Client: This site asks one surface to solve two problems. The middle of a helix and the strand beside it are greasy and want to be buried, yet acids and arginines crowd the edges, where a misplaced charge or an unpaired polar group is costly. The target is a bacterial DUF2203 domain-containing protein, and the starting binder is an antibody Fv. Residues are numbered straight along each chain, not by an antibody scheme.
Target: MPIEHPAPRIFTLDEALSVFPRVTALTDHAVSAAAVVEAQLVAVKESAERRKELEAEYADVVRGWAQDVMRLGCEVKGLWLVDFDNGEGYYCWRYPEERLEYFHDYASGFTGRTKIA
Starting heavy and light chains: VH: QVQLQQSAAELARPGASVKMSCKASGYNIELYAMHWVKQRPGQGLEWIGYIDLLLDTTEYNQNFKDKTTLTADKSSSTAYMQLNSLTSEDSAVYYCAREKSLFILAYWGQGTLVTVSA VL: DIVLTQSPASLAVSLGQRATISCRASESVSSNGNEFLNWFQQTPGQPPKLLIYGASTLESGVPARFSGSGSGTDFSLNIHPMEEDDTAMYFCQQDKDMPYTFGGGTKLEIK

Computed backbone of the complex, before any changes:
Amino acid sequence: MPIEHPAPRIFTLDEALSVFPRVTALTDHAVSAAAVVEAQLVAVKESAERRKELEAEYADVVRGWAQDVMRLGCEVKGLWLVDFDNGEGYYCWRYPEERLEYFHDYASGFTGRTKIA
Amino acid sequence: QVQLQQSAAELARPGASVKMSCKASGYNIELYAMHWVKQRPGQGLEWIGYIDLLLDTTEYNQNFKDKTTLTADKSSSTAYMQLNSLTSEDSAVYYCAREKSLFILAYWGQGTLVTVSA
Amino acid sequence: DIVLTQSPASLAVSLGQRATISCRASESVSSNGNEFLNWFQQTPGQPPKLLIYGASTLESGVPARFSGSGSGTDFSLNIHPMEEDDTAMYFCQQDKDMPYTFGGGTKLEIK
Repeated sequence: MPIEHPAPRIFTLDEALSVFPRVTALTDHAVSAAAVVEAQLVAVKESAERRKELEAEYADVVRGWAQDVMRLGCEVKGLWLVDFDNGEGYYCWRYPEERLEYFHDYASGFTGRTKIA
Repeated sequence: QVQLQQSAAELARPGASVKMSCKASGYNIELYAMHWVKQRPGQGLEWIGYIDLLLDTTEYNQNFKDKTTLTADKSSSTAYMQLNSLTSEDSAVYYCAREKSLFILAYWGQGTLVTVSA
Repeated sequence: DIVLTQSPASLAVSLGQRATISCRASESVSSNGNEFLNWFQQTPGQPPKLLIYGASTLESGVPARFSGSGSGTDFSLNIHPMEEDDTAMYFCQQDKDMPYTFGGGTKLEIK
């Protein structure tokens, strides 16, 4: 199932910080749900059918998380990796970072991020 | 059970391009990001980037952003890495590696040796 | 980029003794009680093999004589007792921040 990509929102830092607790709550829930399914995948020994069911369940958890986060106006750049577009680049966050503390310009990407002063 | 089978060694001339493959079996290639890692003799290991088919994202180490292109084909369960504008600095073994979960590289291919010579 | 410095570069240990390999990060690889530091073993001609993730969690199938510890910027891999099969290169790797980076490696041999 393809992930829908709604138009991203442009955030001020204050707006991003106000939305951030919702992003962390959605991500904490999804990480926990994904961990449960992963544990079941590790334990499954009996059937290819059961493995396929669990794989579909895992994909649904991850896709659901991505959709929920993107509906808040954010962009998803990888598993548990969320960007807040500010018109000059991105405030960026990766689970389980406690705060929204990093920025990178559009050219640098996640790998060039620096701490916000 | 998870296996990553990489394509054969490549011998190439400077300025050329090569495209190598990593065929995944034992799992659905869509579910986990596929990472690529370079190892030159005596230079250690460098992370190149990953492709994530589930999230439709690709990320690159900045040092490889203009050098590499990561793609994949779900129907053949195969990830690909293309190296462009080859120089002697690109001579290395290149590994594909799959995440176990949350960025932990537990499954590795056997490597593809690329040799760039005049 | 987070730079990982391993020491020593080379280490020889008698059979049955303890080998200790250090990894220091140029900035903390900890967040929210989690350590983003992994250890790999590599024998010649083989790909890296994951030994330990999250600084101290042993990967499935890895012998209990391997252990990891540390937090923040300072981490250690311990092998006790040293066995012949443990002759290899050892790399630490951080997965806190992209680009993911590796230490320069430690060559471990039987004395």

Consultant: Everything here is computed, not measured: the structures are models, and each label reflects how a structure predictor rates the interface, not an assay. In the starting model, heavy-chain L31, L54 and L55 cover the greasy helix and strand, heavy-chain F103 lies on target R94, and light-chain M98 covers target F110 and T111. That is the first baseline.

Client: Take heavy-chain L54N. L54 sits in CDR-H2 against target A59, V62 and R63. Does a polar side chain of similar size work there?

Consultant: The predicted effect is neutral, so the baseline stays. N54 has no steady contact with the target, and the antibody docks differently in this model. The contacts don't explain why the score holds, so this is weak evidence that asparagine suits the helix.

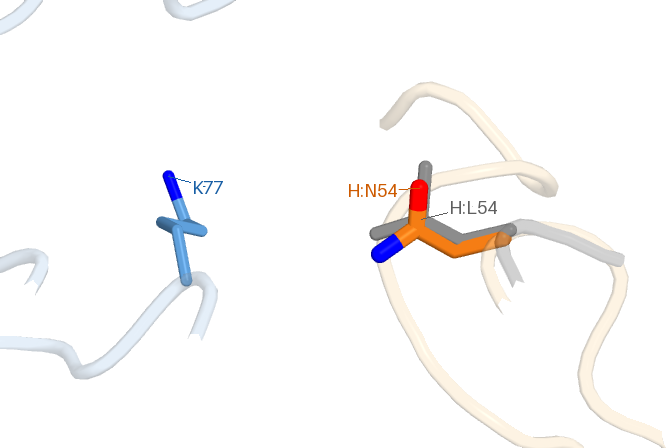
Heavy-chain L54N near target K77, with the old binder laid onto the new pose: old side chain gray, new one orange, target blue. The close-ups each come from a single predicted structure, whose polar contacts are dashed; a bond that most other predictions lack is treated as absent in the text.

Client: Next, two CDR-H1 swaps together, heavy-chain Y27L + L31P. Y27 only grazes target E55, while L31 rests on E55 and Y58.

Consultant: This variant is predicted to impair binding severely, and the baseline is kept. The model settles on no reliable docking, so no new contacts can be read. Proline may reshape the loop, but the pair doesn't show which swap does the harm.

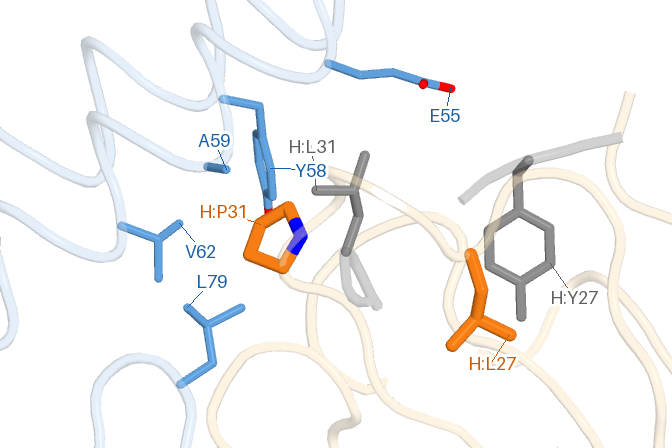
Heavy-chain Y27L + L31P laid onto the earlier design's pose, near target E55, Y58 and A59.

Client: What about heavy-chain L55M + F103E? L55, in CDR-H2, fills a pocket formed by target V62, V76, G78 and L79. F103, in CDR-H3, lies against target R94.

Consultant: Negative, by a plain margin, so neither swap is carried forward. E103 does form a salt bridge with R94, and light-chain N32 gains a backbone hydrogen bond to target E98. But M55 touches I3, V76 and G78, losing V62 and L79. Perhaps the new charge pair doesn't repay that lost greasy contact, though the two swaps can't be separated.

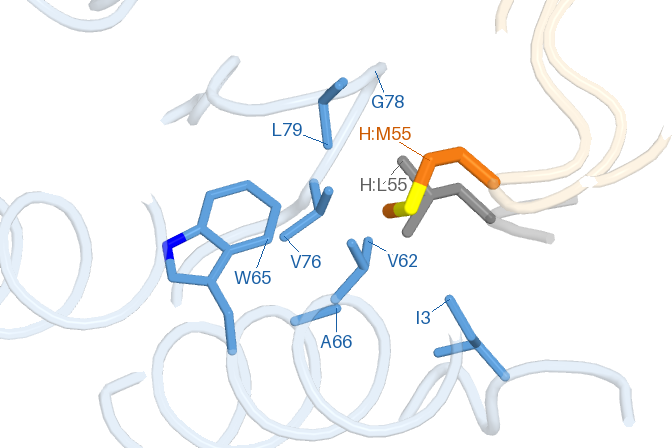
Heavy-chain L55M in its pocket, with target I3, V62, V76, G78 and L79.

Client: Back to position 54, then: heavy-chain L54R, replacing the leucine that touches target A59, V62 and R63.

Consultant: A strongly negative predicted effect; the baseline keeps L54. No dependable pose emerges. A likely reason is charge: arginine would bring a positive group towards R63 and onto a greasy patch.

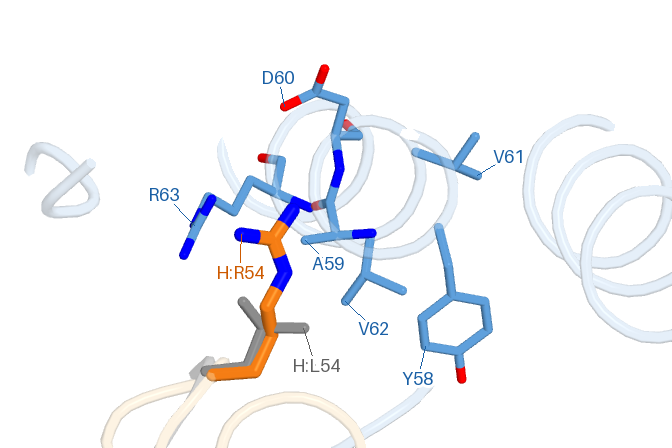
Heavy-chain L54R laid onto the earlier design's pose, near target A59, V62 and R63.

Client: And heavy-chain L54A, which stays nonpolar but is much smaller than the leucine on A59, V62 and R63?

Consultant: It too is predicted to impair binding by a wide margin, and L54 remains. The docking is again unreliable. Alanine is probably too short to fill the space leucine occupies on the helix.

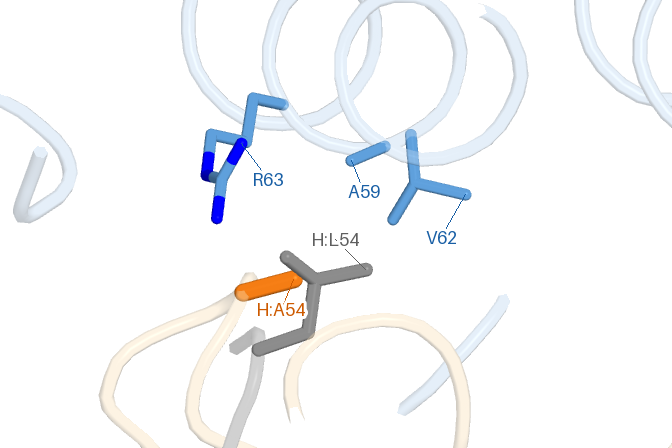
Heavy-chain L54A, with target A59, V62 and R63.

Client: Consider heavy-chain T57V + F103Y. T57, in CDR-H2, touches target K77 and its side chain hydrogen-bonds to the K77 backbone. F103 still lies on R94.

Consultant: The predicted effect is positive, and both swaps enter the baseline. V57 keeps its contact with K77 but gives up the hydrogen bond. Y103 stays on R94, reaches L79 and hydrogen-bonds to the L79 backbone. Elsewhere, heavy-chain K65 loses its hydrogen bond to the A107 backbone. Tyrosine's added hydroxyl is a plausible source of the gain, but neither swap is tested alone.

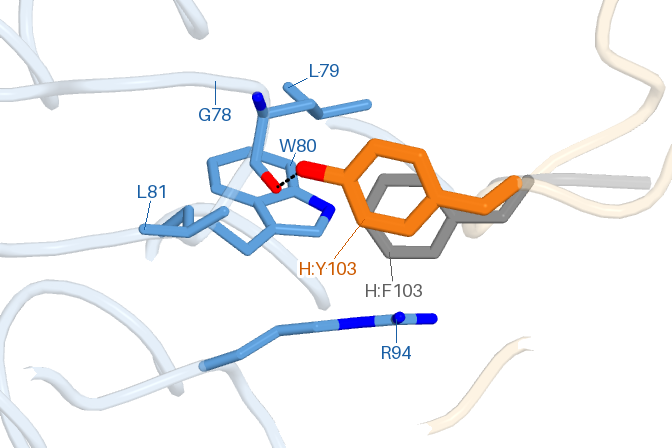
Heavy-chain F103Y, with target G78, L79, W80 and R94.

Client: Now heavy-chain L31D. In the new baseline, L31 touches target E55, Y58 and A59.

Consultant: Binding is predicted to suffer badly, so L31 stays. The model finds no trustworthy placement for this variant. Aspartate would set a negative charge near E55, also negative, and like charges repel.

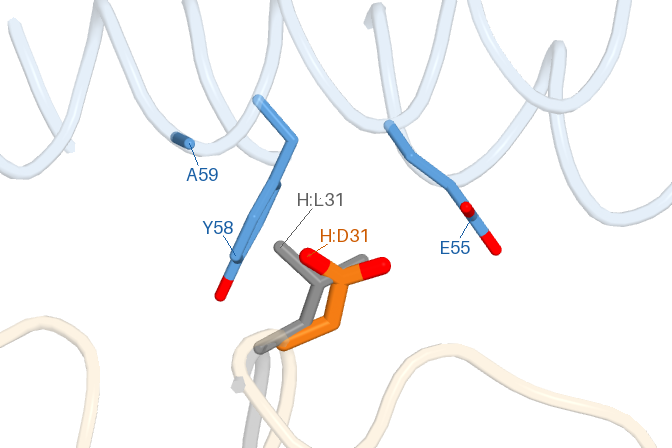
Heavy-chain L31D laid onto the earlier design's pose, near target E55, Y58 and A59.

Client: Nearby in CDR-H1, heavy-chain N28W puts a large aromatic where N28 makes only slight contact with target E55.

Consultant: Strongly negative, and not adopted. With no reliable docking, there is no new contact to describe. The likeliest problem is size: tryptophan is far bulkier than asparagine, and there may be no room for it.

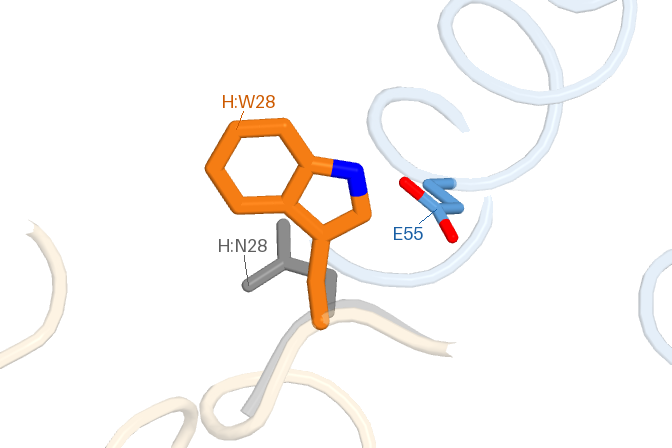
Heavy-chain N28W laid onto the earlier design's pose, near target E55.

Client: On the light chain, M98S. M98 sits in CDR-L3 over target F110 and T111.

Consultant: This swap is predicted to impair binding heavily; the baseline holds on to M98. The pose is too uncertain to read. Serine is small and polar, so it probably can't cover F110 as methionine does.

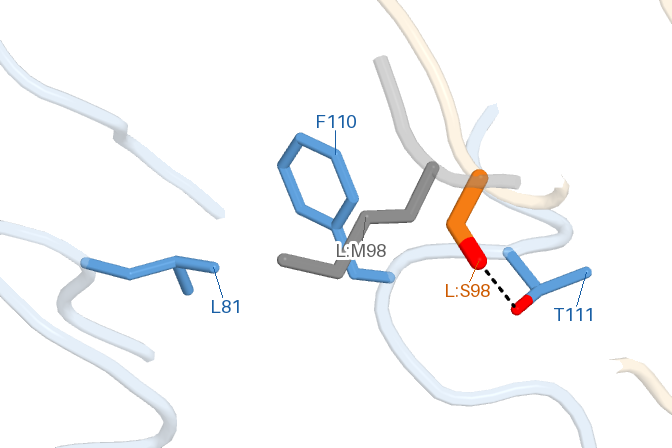
Light-chain M98S, with target L81, F110 and T111.

Client: Light-chain D95E lengthens an acid in CDR-L3. D95 makes a backbone hydrogen bond to target R94.

Consultant: No real change is predicted, so D95 stays. E95 keeps the backbone hydrogen bond and adds a salt bridge with R94, but neighbouring K96 loses its own backbone hydrogen bond to R94. The gain and the loss may roughly cancel.

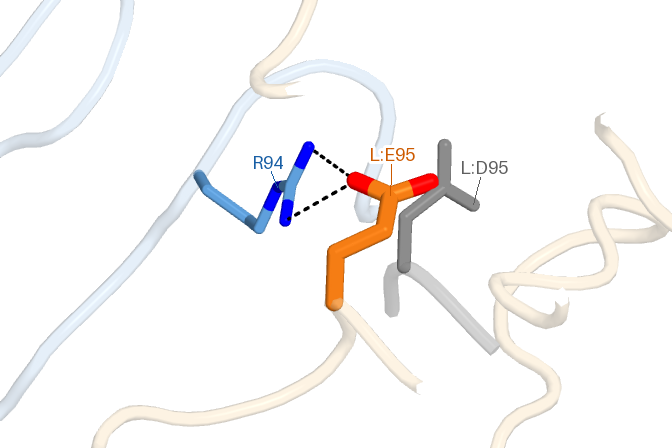
Light-chain D95E beside target R94.

Client: Return to light-chain position 98 with M98H, again replacing the methionine over F110 and T111.

Consultant: Here the predicted effect is positive, and H98 joins the baseline. It keeps both contacts and hydrogen-bonds to R94. Other contacts shift both ways: heavy-chain Y32 now meets Y58 and E59 hydrogen-bonds to the T111 backbone, while Y50 and Y103 lose hydrogen bonds to the K77 and L79 backbones, and light-chain K96 loses one to Y102. Histidine probably suits this spot because its ring is both aromatic and polar.

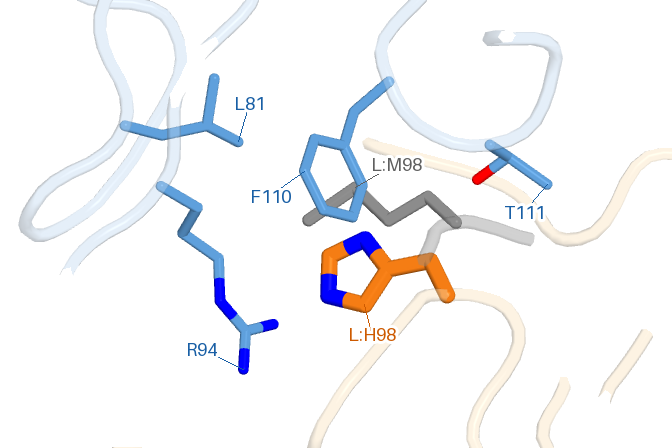
Light-chain M98H, with target R94, F110 and T111.

Client: Heavy-chain L31I is a gentler change: one greasy residue for another, against target E55, Y58 and A59.

Consultant: The prediction barely moves, and the baseline keeps leucine. I31 still touches E55 and Y58 but not A59. The two side chains are equally greasy and similar in size, which probably explains the tie.

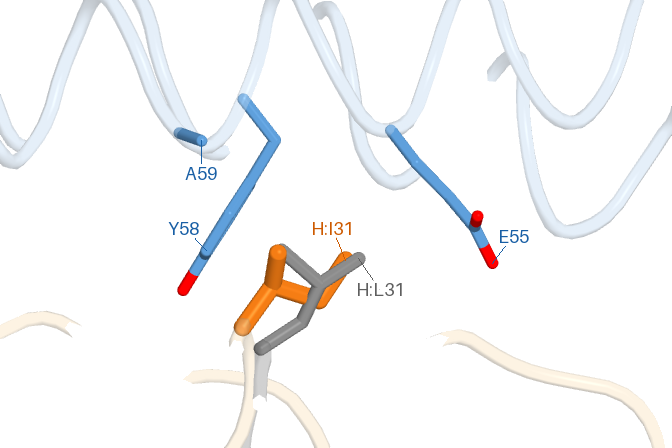
Heavy-chain L31I, with target E55, Y58 and A59.

Client: Does heavy-chain E99K, a charge reversal in CDR-H3, matter? E99 only brushes target L79.

Consultant: It does, in the negative direction and plainly, so E99 stays. K99 has no steady target contact. Around it, Y32 loses Y58, E59 loses its hydrogen bond to T111, and L102 moves from Y95 to W80, while light-chain H98 gains R94 and P99 gains T111. That mixture doesn't explain the drop.

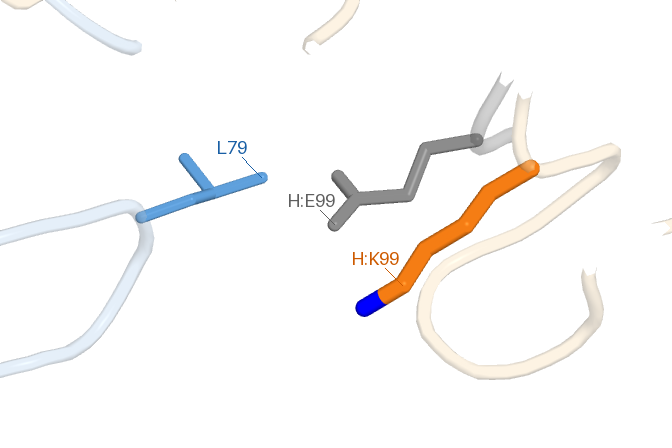
Heavy-chain E99K near target L79.

Client: Try one swap on each chain: heavy-chain Y103R + light-chain N32K. Y103 touches target W80 and R94 and hydrogen-bonds to the Y95 backbone; N32, in CDR-L1, touches P96.

Consultant: A severe loss is predicted, and both swaps are dropped. K32 stays on P96 and gains a salt bridge with target D28. R103 keeps the hydrogen bond to Y95 but sits close to R94, while light-chain D95 loses its backbone hydrogen bond to R94. Repulsion between the two arginines is a likely contributor, though the swaps aren't separated.

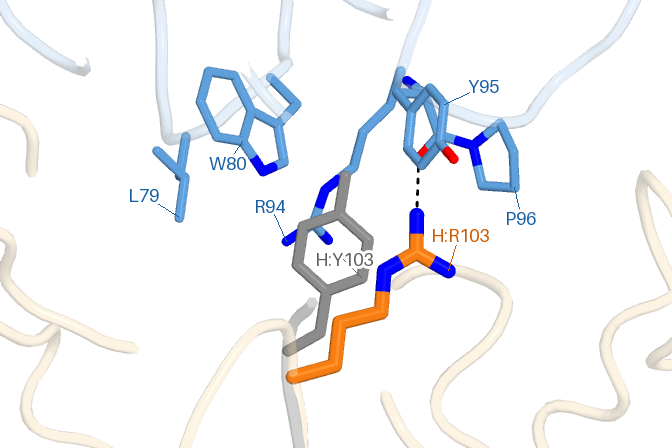
Heavy-chain Y103R, with target W80, R94, Y95 and P96.

Client: Heavy-chain S101P is also in CDR-H3. S101 hydrogen-bonds to target E38 through both its backbone and its side chain.

Consultant: It is predicted to improve binding, and P101 enters the baseline. Both hydrogen bonds give way to simple contact with E38, so the contacts alone don't account for the gain. Proline's rigidity may help hold the loop in shape.

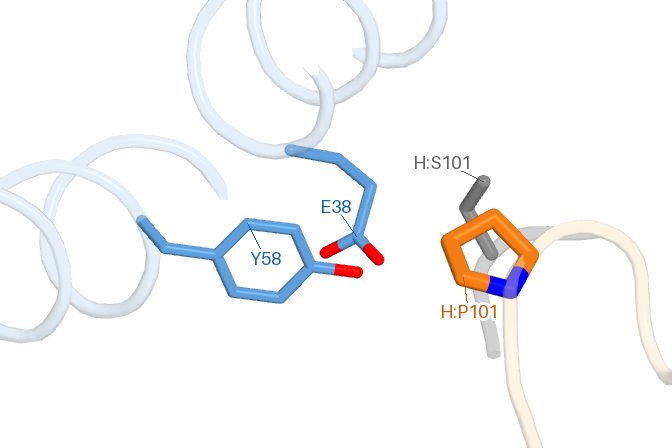
Heavy-chain S101P, with target E38 and Y58.

Client: For the CDR-H2 pocket, heavy-chain L55F offers more greasy surface to target V62, V76, G78 and L79.

Consultant: Yet the predicted effect is negative, and L55 stays. F55 keeps all four contacts and adds I3 and W65, and E59 gains a hydrogen bond to T111. But L54 loses A59 and V57 loses G78. The larger ring may be crowding its neighbours.

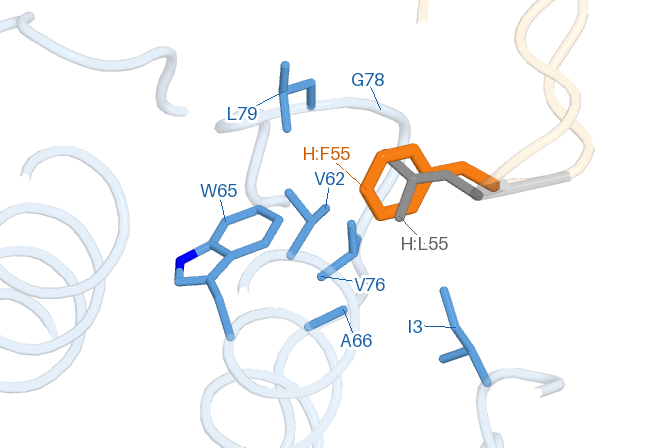
Heavy-chain L55F, with target I3, V62, W65, V76, G78 and L79.

Client: Heavy-chain Y103F + light-chain H98M puts the starting residues back at two positions. Y103 touches W80 and R94 and hydrogen-bonds to the Y95 backbone; H98 covers F110 and T111.

Consultant: The predicted effect is strongly negative, and the baseline keeps Y103 and H98. F103 touches only R94, M98 only F110, and light-chain N32 loses P96, although L55 gains W65. Losing tyrosine's hydroxyl probably matters, but the two reversals share the blame.

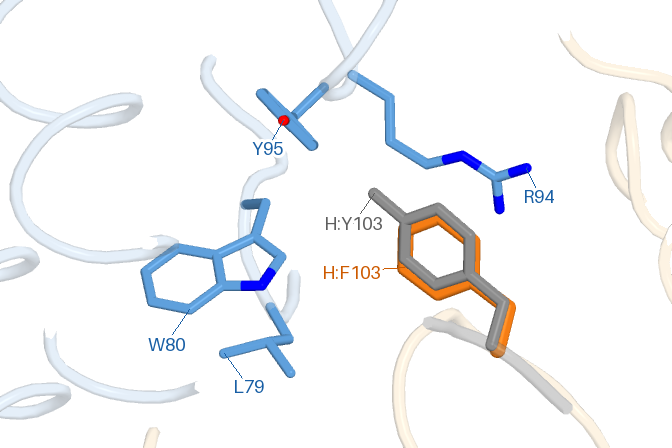
Heavy-chain Y103F, with target L79, W80, R94 and Y95.

Client: Which design is best overall, then, and what does it teach?

Consultant: The best is the baseline that includes P101. It carries heavy-chain T57V + S101P + F103Y and light-chain M98H, and is predicted to be far better than the start.
Final heavy and light chains: VH: QVQLQQSAAELARPGASVKMSCKASGYNIELYAMHWVKQRPGQGLEWIGYIDLLLDVTEYNQNFKDKTTLTADKSSSTAYMQLNSLTSEDSAVYYCAREKPLYILAYWGQGTLVTVSA VL: DIVLTQSPASLAVSLGQRATISCRASESVSSNGNEFLNWFQQTPGQPPKLLIYGASTLESGVPARFSGSGSGTDFSLNIHPMEEDDTAMYFCQQDKDHPYTFGGGTKLEIK

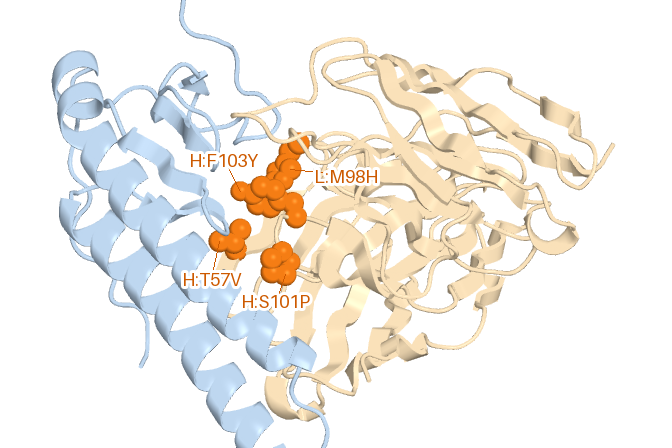
The whole final complex, target pale blue and binder pale orange, with the side chains that differ from the start as orange spheres.

Client: So what does this target want from a binder?

Consultant: The predictions favor leucine at the heart of the heavy chain. At position 31, leucine or isoleucine serves, and an acid near E55 is to be avoided. At 54, leucine fills space that alanine and arginine don't; asparagine ties only in a different pose. At 55, leucine beats phenylalanine, and methionine fares poorly in a paired variant.

In CDR-H3, the predictions favor tyrosine at 103, which can touch R94 and hydrogen-bond to nearby backbone. Glutamate, arginine and phenylalanine all do worse there, but always alongside another swap. Proline at 101 helps on its own; lysine at 99 hurts. Valine at 57 is acceptable, its own contribution unknown.

On the light chain, position 98 wants a side chain that covers F110 and T111. Histidine is favored over methionine, and serine fails. Its hydrogen bond to R94 is absent from the final model, so that bond may not be the reason. An acid at 95 suits R94, with no advantage to the longer one.

In short, cover the greasy helix with well-fitted leucines, meet R94 with tyrosine and backbone hydrogen bonds, and avoid added bulk at heavy-chain 28 and 55, acids beside E55, and positive charge beside R63 or R94.